A helix-borne glutamate, ringed by binder side chains in the starting model, is the most distinctive residue of this site on the Verrucomicrobiota UPF0102 protein MAMT_02202. The binder is a nanobody, and both chains are numbered sequentially, without an antibody scheme. All structures and binding effects are computed estimates that no experiment has tested.

Target sequence: MSLVSLLFGRPWRKNCELGRWGEREAARFLRRKGYRVLLRNVRIGGGEIDLVCRDASVLVFVEVKTRSSTEYGEPAEAVDAEKRARLVRAAYAYLEELGREEVTYRFDIVEVLAEVQAKHRIRLLSNAFGPP

Starting nanobody: QVQLQESGGGLVQAGGSLRLSCAASGSVSSIYNMGWYRQAPGKEREQVAGIYIDGSTKYADSVKGRFTISRDNDTVYLQMNSLKPEDTAVYYCAAYRYEGGPQYKFRMYWGQGTQVTVSS

Modelled complex:
Amino acid sequence: MSLVSLLFGRPWRKNCELGRWGEREAARFLRRKGYRVLLRNVRIGGGEIDLVCRDASVLVFVEVKTRSSTEYGEPAEAVDAEKRARLVRAAYAYLEELGREEVTYRFDIVEVLAEVQAKHRIRLLSNAFGPP
Amino acid sequence: QVQLQESGGGLVQAGGSLRLSCAASGSVSSIYNMGWYRQAPGKEREQVAGIYIDGSTKYADSVKGRFTISRDNDTVYLQMNSLKPEDTAVYYCAAYRYEGGPQYKFRMYWGQGTQVTVSS
């Protein structure tokens, strides 16, 4: 029985339920790492930012990747590049709307793997990519 | 250092049109995006339109279909049609600079603003 099935008591009905759980777990993990979670699910610039955080003085745009399996990253680099560009566009739109004269920022990825045993695994890839 | 100079503001009757221009000068080679903001008396500054280096654009809902942003290198324009008294504000040009390094930096540069007044 997977941790996800145990938590919800039934098979995963939709990816949005797993995604919401993964996002909450990522936010909790980042807070333990000293991040402040400012916003969730920001829709802007034709894209979406899963989490907007601060790590000390740095504004951090976080992509949360949630999976219900133990398979780890095949590098689907063309697909990653397209998703990266959309996230960067959303982040830039956010920065522009924020209206501050200077902001130090970066992009982080949090991978949440829901496993069948009471432990799930969370991996933070800090500064995972930069602007094109 | 980036300097922005707006022009084209003024007084216009409701239903009329204005074209704003903003020329960027100085260290302009790393400017990625430009945009227009406005601030009405007693209100916070809001983004009106933006144009990205790839040519894509965005608009505030209140101006869609009436305003058009365009860009020629380091000059950005805002064509404002079907103006309403609610469009009365100081309009500010903005330029956005994204710098690489060990930490990425976003910098925003502002013009001094140009007044647009729309009368009934």

That glutamate, target Glu96, hydrogen-bonds to binder Asn33 and Tyr98 and lies against binder Tyr96 and Phe106. Nearby, the backbone of CDR3 residues 104, 106 and 108 pairs with target Tyr105, Val103 and Glu101. Each mutant is compared with the parent, the best design up to that point.

The CDR3 substitution p.Phe106Pro makes predicted binding much weaker, and no reliable complex emerges. Phe106 rests on target Leu95, Glu96, Val103 and Tyr105. Proline lacks both its bulk and an amide hydrogen, which probably disrupts the backbone pairing with Val103.

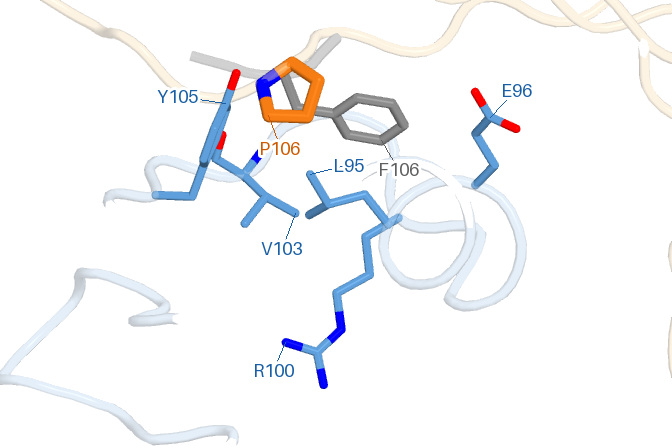
Substitution p.Phe106Pro overlaid on the parent pose near target Leu95, Val103 and Tyr105, with the old side chain gray, the new one orange and target residues blue. Throughout, dashed lines are the polar contacts of just the one model drawn; only those that persist from model to model count as bonds in the text.

With p.Tyr96Glu, also in CDR3, predicted binding is far weaker and the placement uncertain. The tyrosine lies against target Glu96, so its replacement plausibly removes packing and brings like charges together.

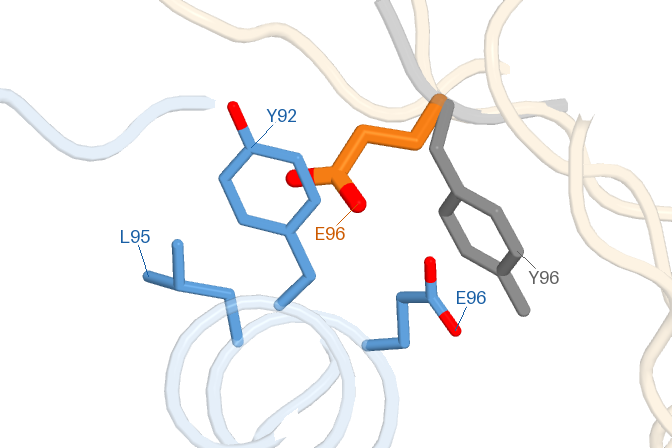
Substitution p.Tyr96Glu overlaid on the parent pose near target Tyr92, Leu95 and Glu96.

Together, p.Tyr52Lys in CDR2 and p.Met108Ile in CDR3 give stronger predicted binding, and this mutant becomes the parent. Lys52 gives up the tyrosine's marginal contact with target Glu96, while Ile108 retains methionine's contacts with target Gly99 and Glu101. Binder Lys58 gains a salt bridge to target Glu97, and binder Tyr98 a hydrogen bond to the target Tyr92 backbone. Neither substitution can be credited alone.

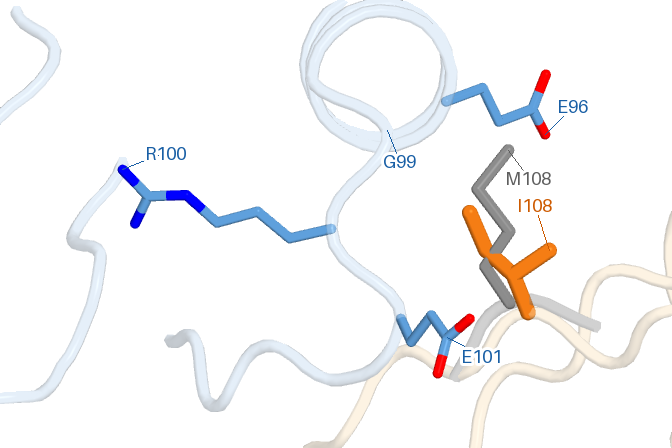
Substitution p.Met108Ile near target Gly99, Arg100 and Glu101.

Combining the reversion p.Lys52Tyr with p.Gly100Ser in CDR3 leaves predicted binding about the same. Tyr52 again grazes target Glu96, position 100 still has no lasting contact, and binder Tyr32 leaves target Tyr92. Lys52 therefore seems dispensable, although the parent keeps it.

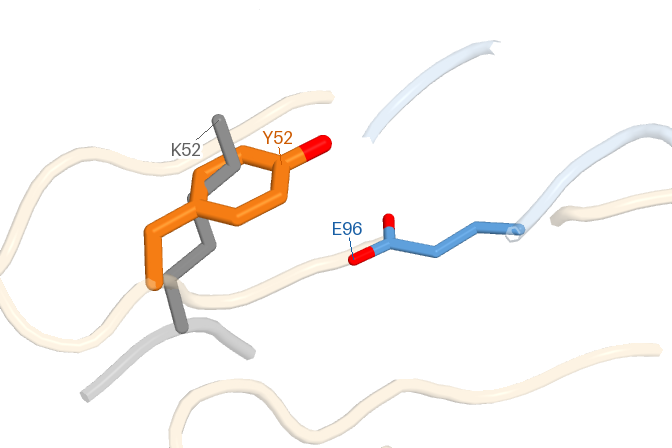
Substitution p.Lys52Tyr near target Glu96.

The CDR3 pair p.Tyr98Asn and p.Arg107Ser has little effect on predicted binding. Asn98 hydrogen-bonds to target Tyr105 in place of Glu96 and the Tyr92 backbone. Ser107 loses the salt bridge to target Glu102, and the Lys58 bridge also goes. New contacts, including a hydrogen bond from binder Tyr32 to target Glu96, may compensate.

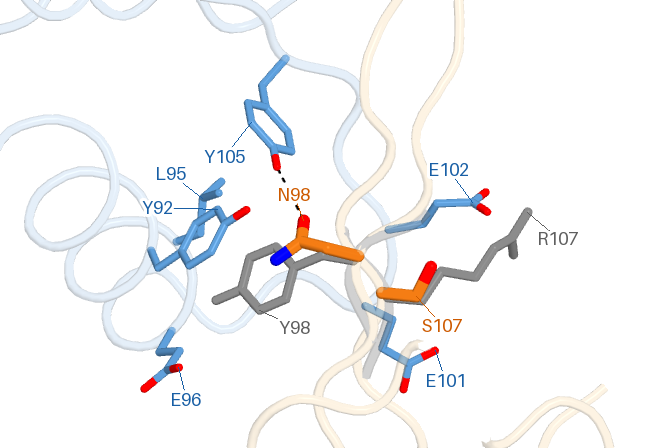
Substitutions p.Tyr98Asn and p.Arg107Ser near target Tyr92, Glu96, Glu102 and Tyr105.

For p.Tyr98Phe with p.Tyr104Val, predicted binding is much weaker, with no dependable pose. Phenylalanine lacks the hydroxyl available for hydrogen bonding, and valine offers less surface to target Tyr105, Gly130 and Pro131. Weakening both neighboring anchors may be too much, but their separate effects are unresolved.

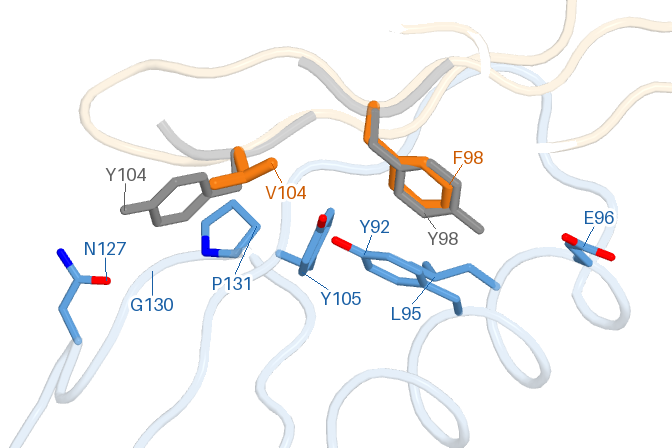
Substitutions p.Tyr98Phe and p.Tyr104Val near target Tyr92, Glu96, Tyr105 and Pro131.

In CDR2, p.Ile53Thr leaves predicted binding essentially unchanged. Neither side chain engages the target consistently. Binder Tyr104 picks up target Arg106, while binder Tyr98 loses its bond to the target Tyr92 backbone.

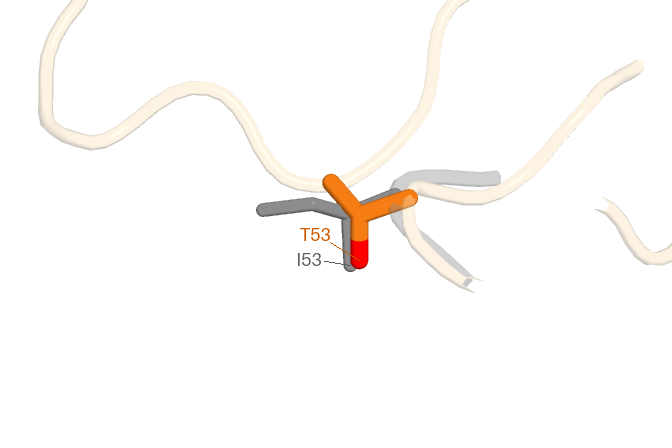
Substitution p.Ile53Thr, with no target residue near enough to draw.

The mutant carrying p.Tyr104Arg and p.Lys105Arg matches the parent in predicted binding. Arg104 loses target Gly130 and Pro131 but keeps its packing and backbone bond with target Tyr105. Arg105 preserves the positive charge and the salt bridge to target Glu102.

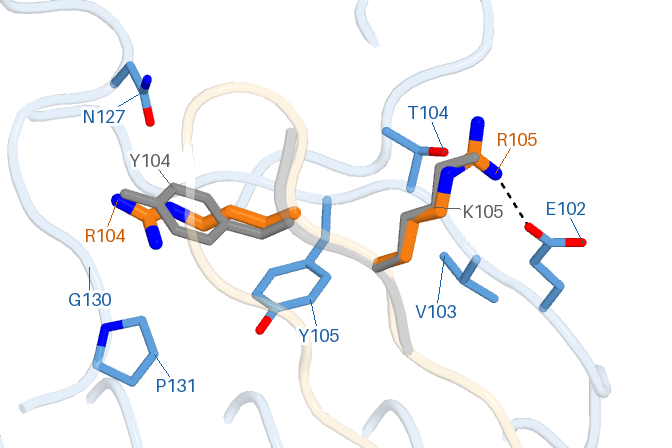
Substitutions p.Tyr104Arg and p.Lys105Arg near target Glu102, Tyr105 and Pro131.

On its own, p.Tyr98Ile barely alters predicted binding. Isoleucine gives up the tyrosine's hydrogen bonds but sits against target Tyr92 and Pro131, suggesting that nonpolar packing can suffice here. The bridge from binder Lys58 to target Glu97 is lost without evident cost.

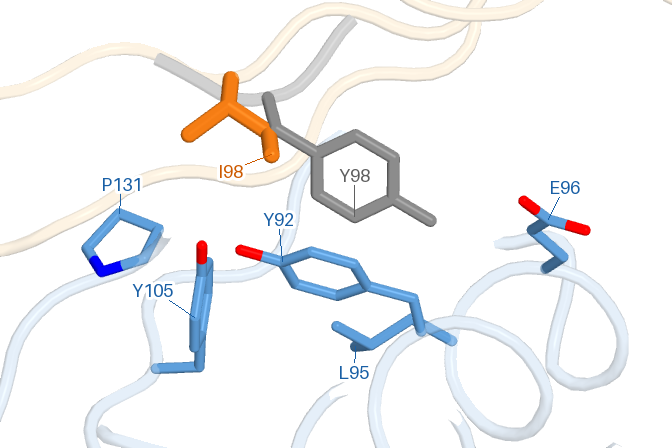
Substitution p.Tyr98Ile near target Tyr92, Glu96 and Pro131.

Pairing p.Tyr98Arg with p.Tyr104Asp yields weaker predicted binding. Arg98 contacts target Tyr92 but loses Glu96, and Asp104 keeps target Tyr105 and Pro131 but loses Gly130. Binder Tyr32, Lys58 and Phe106 also shed contacts. A short acidic side chain at 104 may suit this largely nonpolar patch poorly, though the pair prevents attribution.

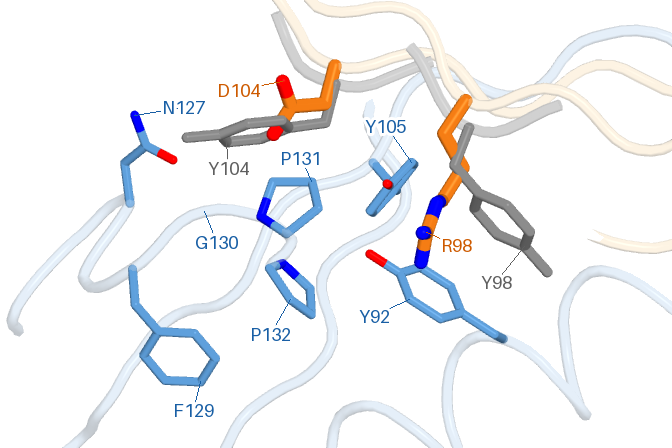
Substitutions p.Tyr98Arg and p.Tyr104Asp near target Tyr92, Tyr105 and Pro131.

With p.Asn33Leu in CDR1 and p.Lys105Val, predicted binding is comparable to the parent's. Leu33 only brushes target Glu96, and Val105 rests against target Glu102 without a salt bridge. Neither polar interaction appears essential, perhaps because other binder residues still engage both glutamates.

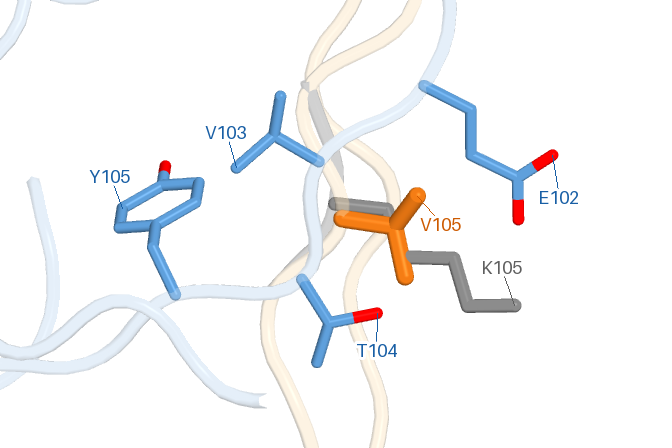
Substitution p.Lys105Val near target Glu102 and Thr104.

The CDR1 substitution p.Tyr32Phe makes no appreciable difference to predicted binding. Either ring lies against target Tyr92, so the hydroxyl seems to add little.

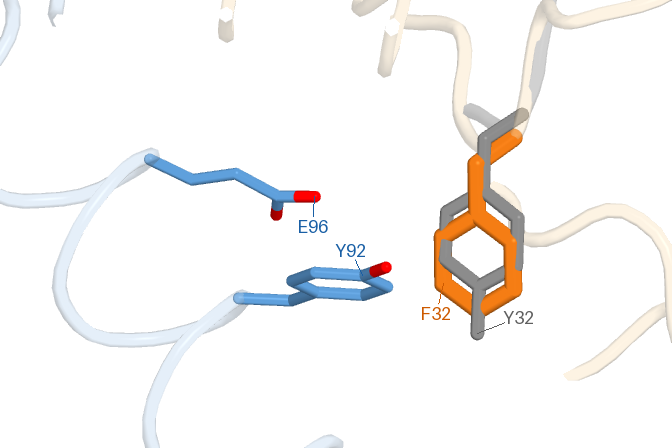
Substitution p.Tyr32Phe near target Tyr92 and Glu96.

When p.Asn33Asp accompanies p.Tyr96Gln, predicted binding becomes far weaker and the model finds no trustworthy placement. Both original residues contact target Glu96. Aspartate likely repels it, and glutamine removes the ring that covers it, so either could be responsible.

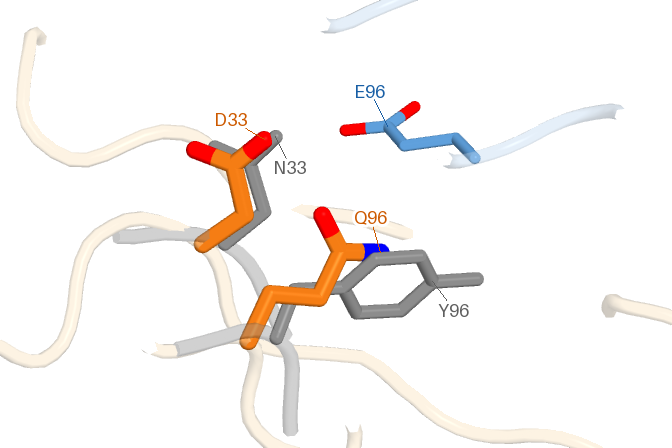
Substitutions p.Asn33Asp and p.Tyr96Gln near target Glu96.

Introducing p.Tyr104Arg with p.Phe106Met keeps predicted binding roughly level. Arg104 trades target Pro131 for a hydrogen bond to target Asn127. Met106 loses target Glu96 but retains Leu95, Val103, Tyr105 and the backbone pairing, suggesting that a large hydrophobic residue need not be aromatic here.

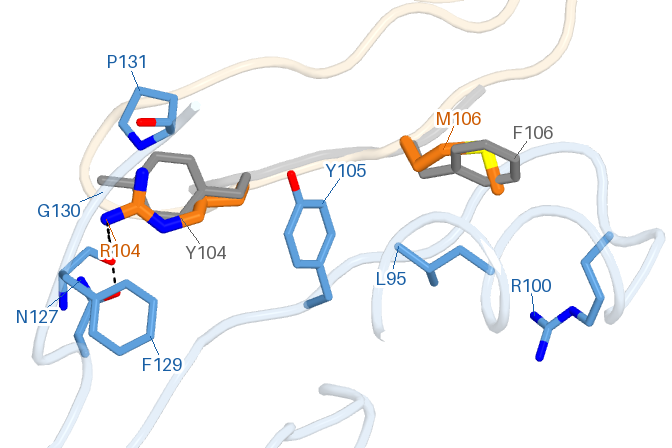
Substitutions p.Tyr104Arg and p.Phe106Met near target Leu95, Tyr105 and Asn127.

The combination of p.Lys105Trp and p.Phe106Asp gives much weaker predicted binding and no credible pose. Tryptophan removes the salt bridge to target Glu102, a loss tolerated with valine. Aspartate is the likelier cause, since it would put a charge against target Leu95 and Val103, close to Glu96, but it is not tested alone.

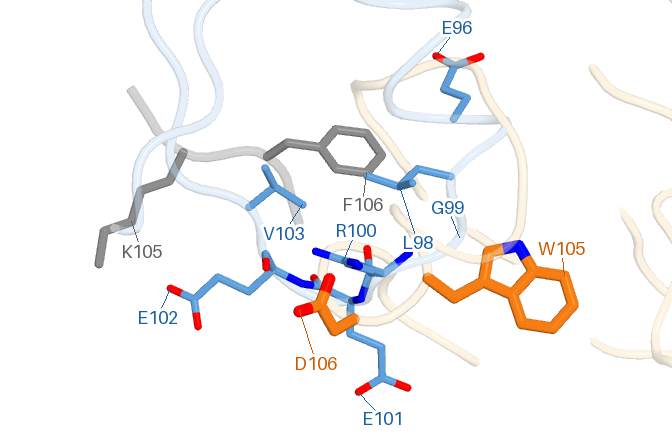
Substitutions p.Lys105Trp and p.Phe106Asp overlaid on the parent pose near target Glu96, Glu102 and Val103.

With p.Ile31Thr in CDR1, predicted binding is much stronger, and the mutant replaces the parent. Neither residue makes a persistent target contact, so local contacts do not explain the gain. Binder Lys58 switches from target Glu97 to Glu96, binder Tyr98 adds target Tyr105, and framework Trp110 reaches target Gly99. Binder Tyr32 leaves target Tyr92, and binder Asn33 loses its hydrogen bond. The effect may be an indirect adjustment of the loop.

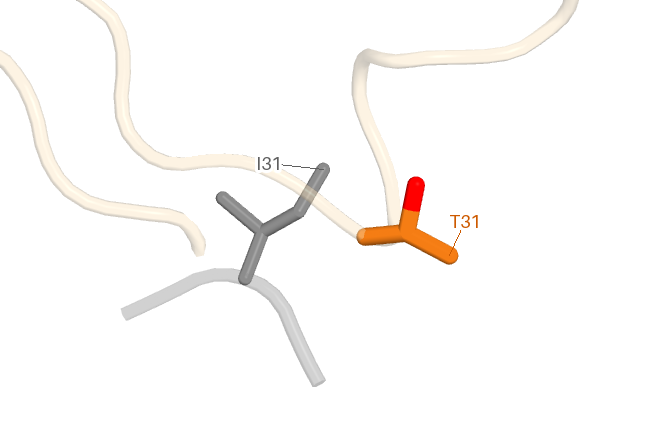
Substitution p.Ile31Thr, with no target residue within drawing range.

The best design overall carries p.Ile31Thr, p.Tyr52Lys and p.Met108Ile. Its interface is modeled with confidence, and its predicted binding is far stronger than the starting nanobody's.

Final nanobody: QVQLQESGGGLVQAGGSLRLSCAASGSVSSTYNMGWYRQAPGKEREQVAGIKIDGSTKYADSVKGRFTISRDNDTVYLQMNSLKPEDTAVYYCAAYRYEGGPQYKFRIYWGQGTQVTVSS

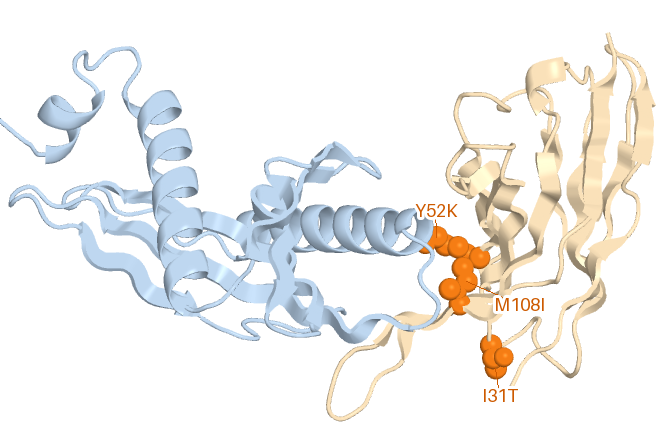
The final complex, with the target pale blue, the binder pale orange and side chains that differ from the start as orange spheres.

The predictions favor a CDR3 whose backbone at 104, 106 and 108 pairs with target Tyr105, Val103 and Glu101. Binder position 106 needs a large hydrophobic residue, phenylalanine or methionine, and position 104 accepts tyrosine or arginine. Target Glu96 is best served by retaining binder Tyr96, supported in the final model by Lys58, Tyr98 and a bond from framework Tyr37 to the glutamate's backbone. Binder position 98 accepts several side chains that pack against target Tyr92, and positive charge at either 105 or 107 appears enough for target Glu102. Outside the contact surface, threonine is favored over isoleucine at binder position 31. The models argue against proline at 106, acidic residues facing target Glu96 or the nonpolar patches, and replacing both tyrosines at 98 and 104 together.